A binder for this site on sirohydrochlorin chelatase from Larsenimonas has to meet two kinds of chemistry at once. The target's helices present aromatic and aliphatic side chains, while its neighbouring loops expose backbone groups that can form hydrogen bonds. The problem is to cover the first and pair with the second from one small scaffold, here a 66-residue minibinder with three helices.

Target sequence: MKTAYVLMAHGSPDTQWQQPFQELEAHLKQRAEARVEMAYMELCDPLLEDTIANLDKEGFERIDILPLFFAVGRHLRKDVPAQIEAMSERHPGLSIQLMPPVGQHPAFTDALIRIIEEGIGGQNVD

Starting binder: GPMTPREQAARAAELALALMDKLRNGEPVDRDVADEALRLAQKSGRKEAALQVAIVYITVVYDPPQ

Computed backbone of the complex, before any changes:
Amino acid sequence: MKTAYVLMAHGSPDTQWQQPFQELEAHLKQRAEARVEMAYMELCDPLLEDTIANLDKEGFERIDILPLFFAVGRHLRKDVPAQIEAMSERHPGLSIQLMPPVGQHPAFTDALIRIIEEGIGGQNVD
Amino acid sequence: GPMTPREQAARAAELALALMDKLRNGEPVDRDVADEALRLAQKSGRKEAALQVAIVYITVVYDPPQ
Repeated sequence: MKTAYVLMAHGSPDTQWQQPFQELEAHLKQRAEARVEMAYMELCDPLLEDTIANLDKEGFERIDILPLFFAVGRHLRKDVPAQIEAMSERHPGLSIQLMPPVGQHPAFTDALIRIIEEGIGGQNVD
Repeated sequence: GPMTPREQAARAAELALALMDKLRNGEPVDRDVADEALRLAQKSGRKEAALQVAIVYITVVYDPPQ
């Protein structure tokens, strides 16, 4: 099954806060063996719906959406599932799945702990 | 003295973990703490901290767990 992964962020009117997500996308495209795209729910391009439509035109059969959020809030509980249902109706040959938010993976917390350890251990090691 | 880049990233990550605890427990989140975490992470110049903290920040500001 031809599968793509969409990294989904909320979007922000402040473009300087988008830069870490753009850098993540670029890094993953260089390393991942699968197709990876960044998309935003609102406020900046590319929007999720446009990204999904383009992947459908390219012949992808499955899209797994990874939300770049820590937790399930209103958007992930209600808005995004409703949007996925609407997109599935428009793209009947496409399976669209919502993955758990990236921040729910234990590696997310481990990375923050490692950053803290580097800040206290990089100068003096106990 | 002023914090090094590694210390700035560590402080930002500590603030992010505190925000994550509040989100998990359904406790009120202080937007000023989220703003400071993001400011420190960006000032540090350390890209991993900027990304991790941005993910927490966006959740606090744009998708609270209601």

Every structure and binding outcome here comes from computation, with nothing measured. At the start, the binder's first helix lies against target L112, I115 and I116, its third runs past target F21 and F108, and its tail follows the target loop around G73. Each step edits the current lead, initially the starting binder, and is judged against it.

## Step 1: L38A and T59V

By the model's reckoning, the L38A and T59V variant is a far weaker binder, with no reliable pose. In the current lead, L38 in the second helix rests on target W17, and T59 in the third hydrogen-bonds to the backbone of target F70. Alanine shortens the first side chain, and valine keeps threonine's shape without its hydroxyl. Either loss could be responsible, and both edits are dropped.

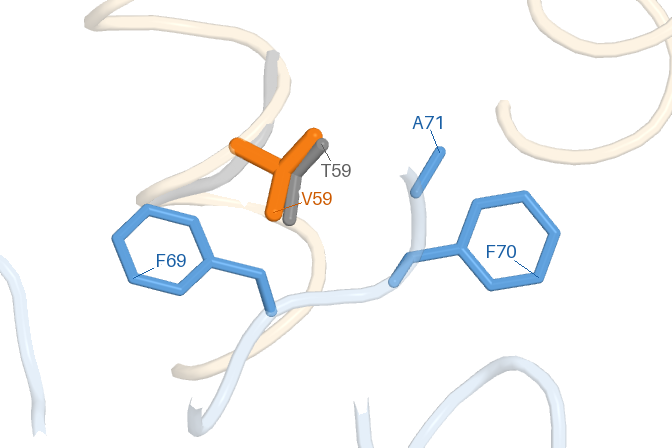
Binder edit T59V near target F69, F70 and A71, with the variant laid onto the earlier pose, the old side chain gray, the new one orange and target residues blue. Each close-up shows one of several predicted models, with close polar atoms joined by dashes; the text follows the consensus of the predictions, so the two can differ.

## Step 2: Q52L

Q52L is expected to improve binding greatly. The glutamine, in the third helix, holds a polar amide against target F108 and L112. Leucine keeps both contacts and adds target A111, so the gain likely comes from putting a well-fitting hydrocarbon on a nonpolar patch. This variant becomes the current lead.

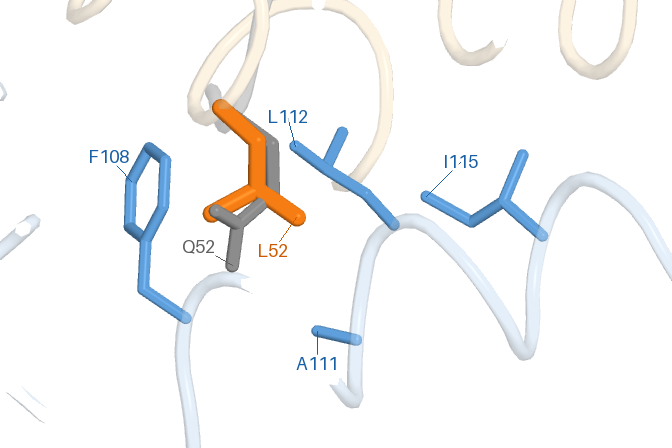
Binder edit Q52L with target F108, A111, L112 and I115.

## Step 3: A13G and A49G

If A13G and A49G are introduced, the predicted verdict for binding is impairment. A13, in the first helix, nestles against target L112, I115 and I116, whereas glycine only grazes L112 and I116. Position 49, in the third helix, brushes target I115 either way. Lost packing at 13 is a plausible cause, though glycine can also destabilize either helix. Neither edit is kept.

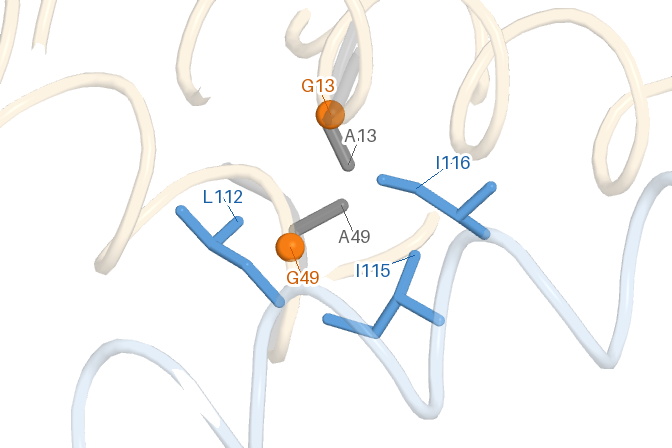
Binder edits A13G and A49G with target L112, I115 and I116.

## Step 4: I55D and D63F

For the I55D and D63F variant, predicted binding deteriorates sharply, and the model cannot place the binder with confidence. I55, in the third helix, sits among target F21, L68, F69, V102 and F108, a costly place to bury a charge. D63, in the tail, accepts hydrogen bonds from the target backbone between G73 and L76, which a phenyl ring cannot do. Either edit might suffice, and both are discarded.

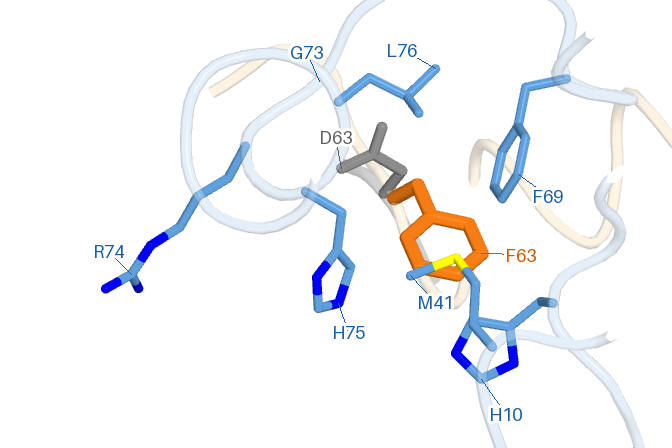
Binder edit D63F near target H10, F69 and G73 through L76, with the variant laid onto the earlier pose.

## Step 5: A10K

By the model's reckoning, the A10K variant binds about as well as the current lead. Alanine in the first helix touches target I116 and G119, and lysine keeps these while reaching I120. Its flexible chain presumably lets the charge stay in water. With no clear gain, A10 stays.

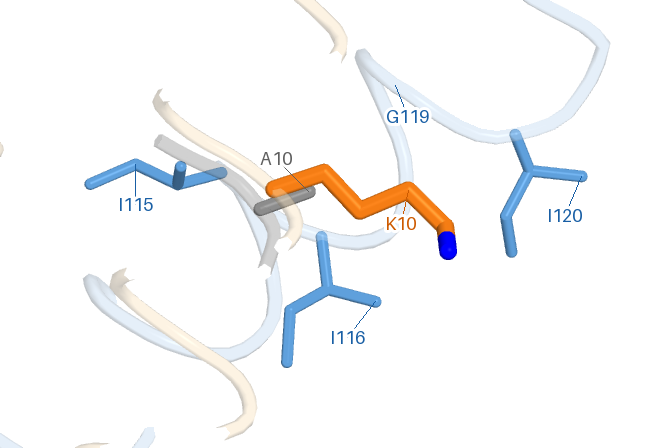
Binder edit A10K with target I115, I116, G119 and I120.

## Step 6: A10L and A13Q

A10L with A13Q is expected to weaken binding severely, leaving no dependable pose. Both alanines face the target helix that carries I116. Since position 10 accommodates lysine, suspicion falls on glutamine crowding target L112, I115 and I116, although branched leucine is not tested alone. The current lead stands.

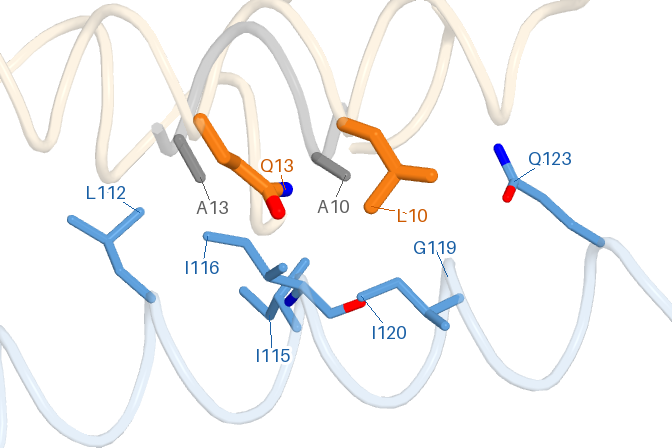
Binder edits A13Q and A10L with target L112, I115, I116, G119, I120 and Q123.

## Step 7: Y57K

If Y57K is introduced, the computed verdict for binding is essentially no change. Tyrosine in the third helix lies against target W17, and lysine does too, while binder Q42 gains a hydrogen bond to the backbone of target Q16. An aromatic ring seems unnecessary here, but the edit is not adopted.

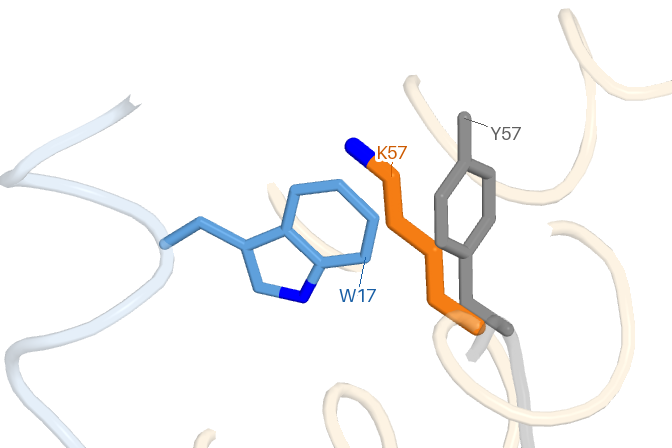
Binder edit Y57K with target W17.

## Step 8: A13V and I55E

For the A13V and I55E variant, modelled binding deteriorates drastically, with no trustworthy pose. Valine adds a branch where A13 already meets target L112, I115 and I116. Glutamate brings a charge to the nonpolar cluster around target F21 and F108. As in step 4, an acid at 55 has a partner that could also be at fault. Both edits are set aside.

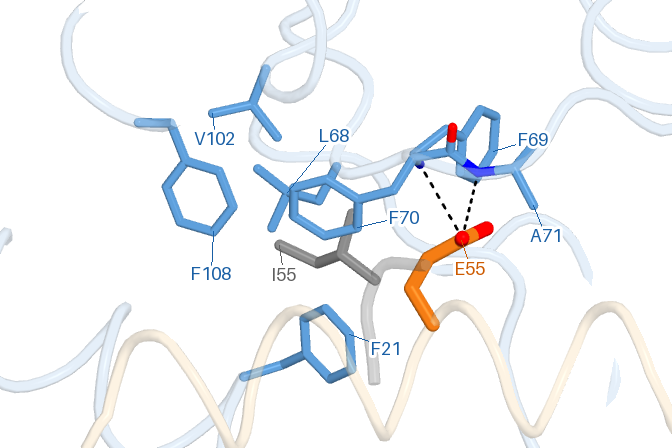
Binder edit I55E with target F21, L68, F69, F70, A71, V102 and F108.

## Step 9: A54F and T59F

By the model's reckoning, the A54F and T59F variant is a weaker binder than the current lead. Both rings extend the third helix's reach: F54 adds target W17 to F21, and F59 adds target V72 and G73. However, the hydrogen bond to target F70 disappears, binder I55 loses target V102, and binder I58 loses target F21 and F69. The added bulk may prop the helix away from the surface. Neither edit is retained.

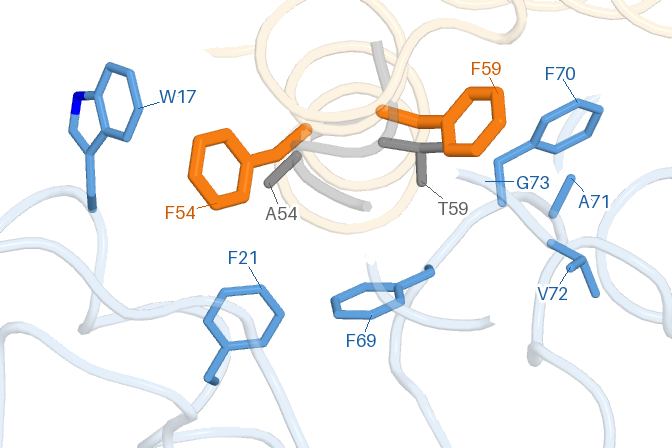
Binder edits T59F and A54F with target W17, F21 and F69 through G73.

## Step 10: A16E and I58Y

A16E with I58Y is expected to weaken binding greatly. In the first helix, position 16 trades target L112 for I116. In the third, tyrosine gives up isoleucine's contact with target F69, spreads over H10, G11 and W17, and hydrogen-bonds to S12. The binder shifts, with its A10 leaving target I116 and G119 and its A13 leaving I115. The new contacts apparently do not repay that displacement, whichever edit causes it, and the pair is dropped.

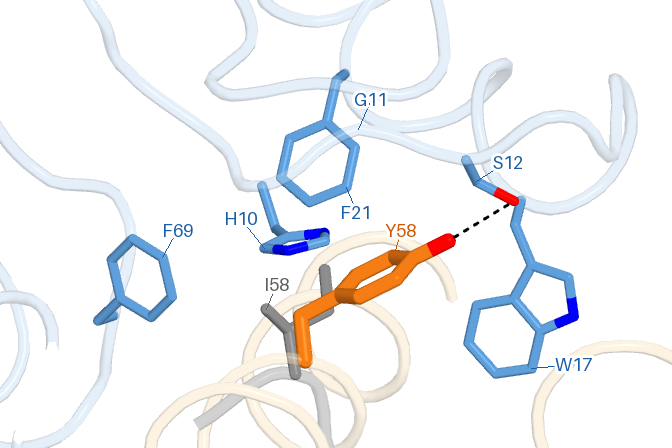
Binder edit I58Y with target H10, G11, S12, W17, F21 and F69.

## Step 11: R6H and L51M

If R6H and L51M are introduced, the predicted verdict for binding is impairment. R6, in the first helix, forms a salt bridge with target D126 that histidine does not reproduce. L51, in the third, covers target P20, F21 and L24, while methionine holds only L24. Binder P64 also loses its backbone hydrogen bond with target R74. Any of these losses could contribute, and the current lead is unchanged.

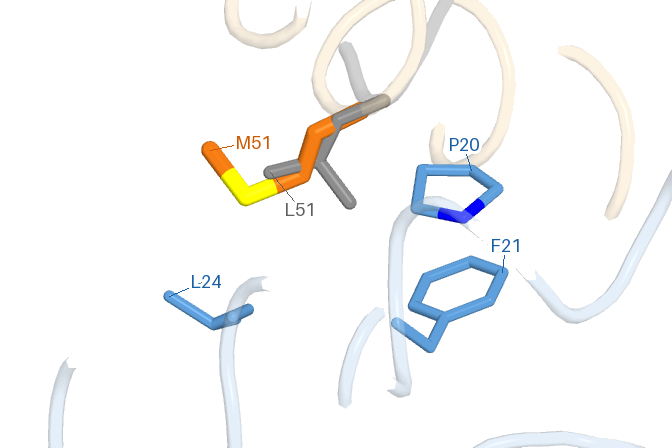
Binder edit L51M with target P20, F21 and L24.

## Step 12: L52W

For the L52W variant, predicted binding deteriorates steeply. Tryptophan touches the same target residues as leucine, F108, A111 and L112, and binder T59 loses target A71. These contacts hardly explain so large a drop, though the indole may be too bulky to sit comfortably. Leucine stays.

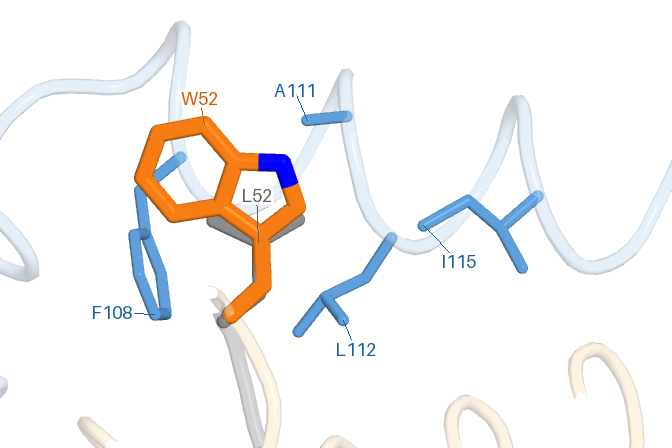
Binder edit L52W with target F108, A111, L112 and I115.

## Step 13: R6E and L52I

By the model's reckoning, the R6E and L52I variant is a weaker binder. Glutamate forfeits the salt bridge to target D126 and only skims E118 and G119. Isoleucine, branching closer to the backbone than leucine, keeps target F108 and L112 but misses A111. Binder D63 also loses its hydrogen bond to target L76. Charge and shape cannot be separated here, and neither edit is kept.

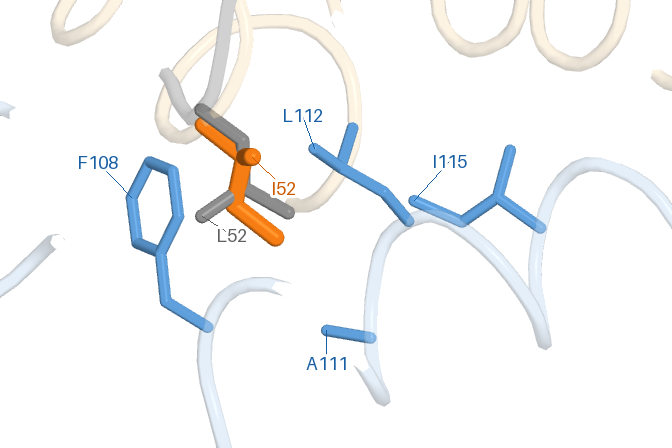
Binder edit L52I with target F108, A111, L112 and I115.

## Step 14: A13R and E14R

A13R with E14R is expected to weaken binding profoundly, and no convincing pose emerges. In the current lead, both first-helix positions touch target I116. Arginine at 13 would force a long, charged side chain into space that a methyl group fills, although the charge reversal at 14 may also matter. Both edits are discarded.

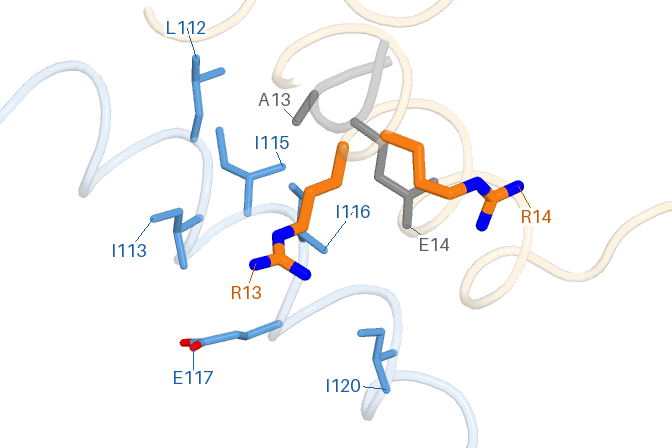
Binder edits A13R and E14R near target L112, I113, I115, I116, E117 and I120, with the variant laid onto the earlier pose.

## Step 15: L23D and Q42M

If L23D and Q42M are introduced, the computed verdict for binding is improvement. Q42, in the second helix, only grazes target W17, whereas methionine settles on the nonpolar ring of target P20. Position 23, in the first helix, touches target F70 before and after, and binder V56 and V60 now reach that ring too. Better nonpolar coverage may explain the gain, but neither edit is tested alone. Both enter the current lead.

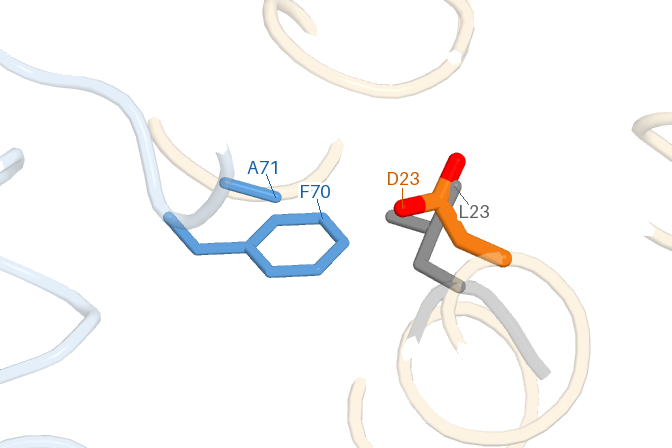
Binder edit L23D with target F70 and A71.

## Step 16: A54L and I58D

For the A54L and I58D variant, predicted binding improves. Leucine extends position 54 from target F21 to W17 and P20. One turn along the third helix, I58 lies against target H10, W17, F21 and F69, while aspartate only brushes A9, H10, F21 and F69. Binder R46 loses its salt bridge with target E118. Leucine may more than replace the packing surrendered at 58, though the credit cannot be divided. Both edits are carried forward.

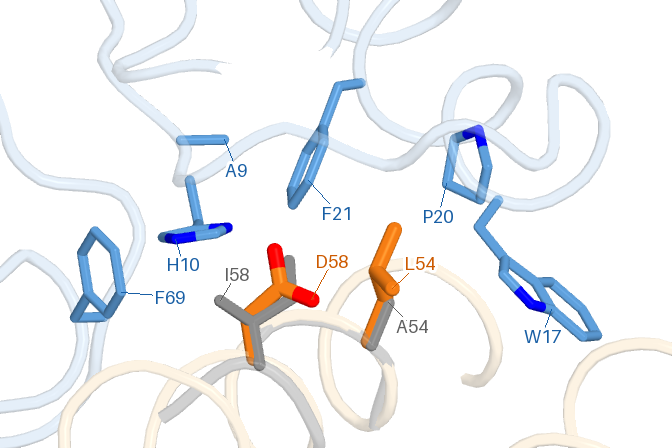
Binder edits I58D and A54L with target A9, H10, W17, P20, F21 and F69.

## Step 17: A13W

By the model's reckoning, the A13W variant is a much weaker binder than the current lead. Tryptophan keeps target L112 and reaches I120, but loses I115 and I116. Binder A10 and E14 also come away from I116. This single edit supports the inference that the first helix needs a small residue at 13 to lie close, so alanine stays.

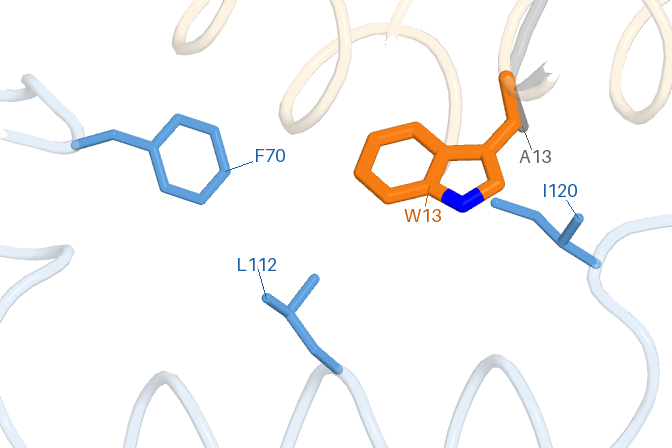
Binder edit A13W with target F70, L112 and I120, with the old binder laid onto the new pose.

## Step 18: L51Y

L51Y is expected to leave binding about as it is. Tyrosine covers target P20, F21 and L24 just as leucine does, which suggests that coverage matters more here than the exact side chain. Binder R46 regains its salt bridge with target E118, while binder A49 loses I115. The edit is not adopted.

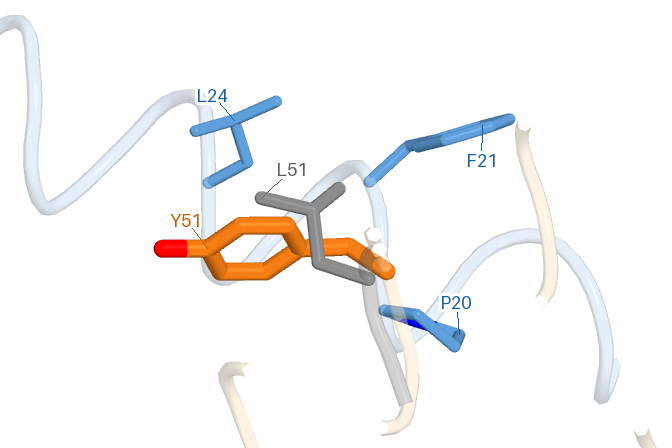
Binder edit L51Y with target P20, F21 and L24.

## What the target wants

The best design is the one from step 16, carrying L23D, Q42M, Q52L, A54L and I58D. It has a confidently modelled interface and is predicted to bind far better than the start.

Final binder: GPMTPREQAARAAELALALMDKDRNGEPVDRDVADEALRLAMKSGRKEAALLVLIVYDTVVYDPPQ

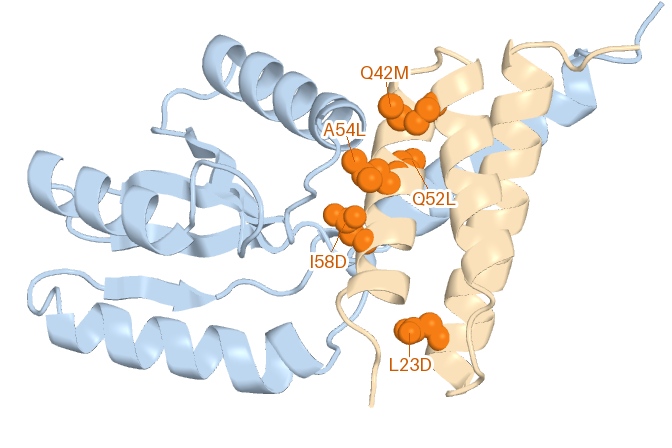
The final complex, with the target pale blue, the binder pale orange and side chains that differ from the start as orange spheres.

The predictions favor a third helix with nonpolar side chains sized to their sites. The clearest case is leucine at binder position 52, against target F108, A111 and L112, where both glutamine and tryptophan fare far worse. Binder I55 belongs among target F21, L68, F69 and F108, and position 51 takes leucine or tyrosine over P20, F21 and L24. Binder M42 and L54 cover target W17 and P20, though each arrives with an aspartate, at 23 or 58, whose own value is unknown.

In the first helix, the predictions favor alanine at 13, against target L112, I115 and I116, since every variant that replaces it does worse. They also support keeping binder T59 and D63 as hydrogen-bond partners for the target's loop backbone, L38 on target W17, and arginine at 6, although that evidence comes entirely from paired edits. Positions 10 and 57 each tolerate lysine. The changes to avoid are bulk at 13 or 52 and, less certainly, an acid at 55, large rings at 58 or 59, and glycine in the contacting helices.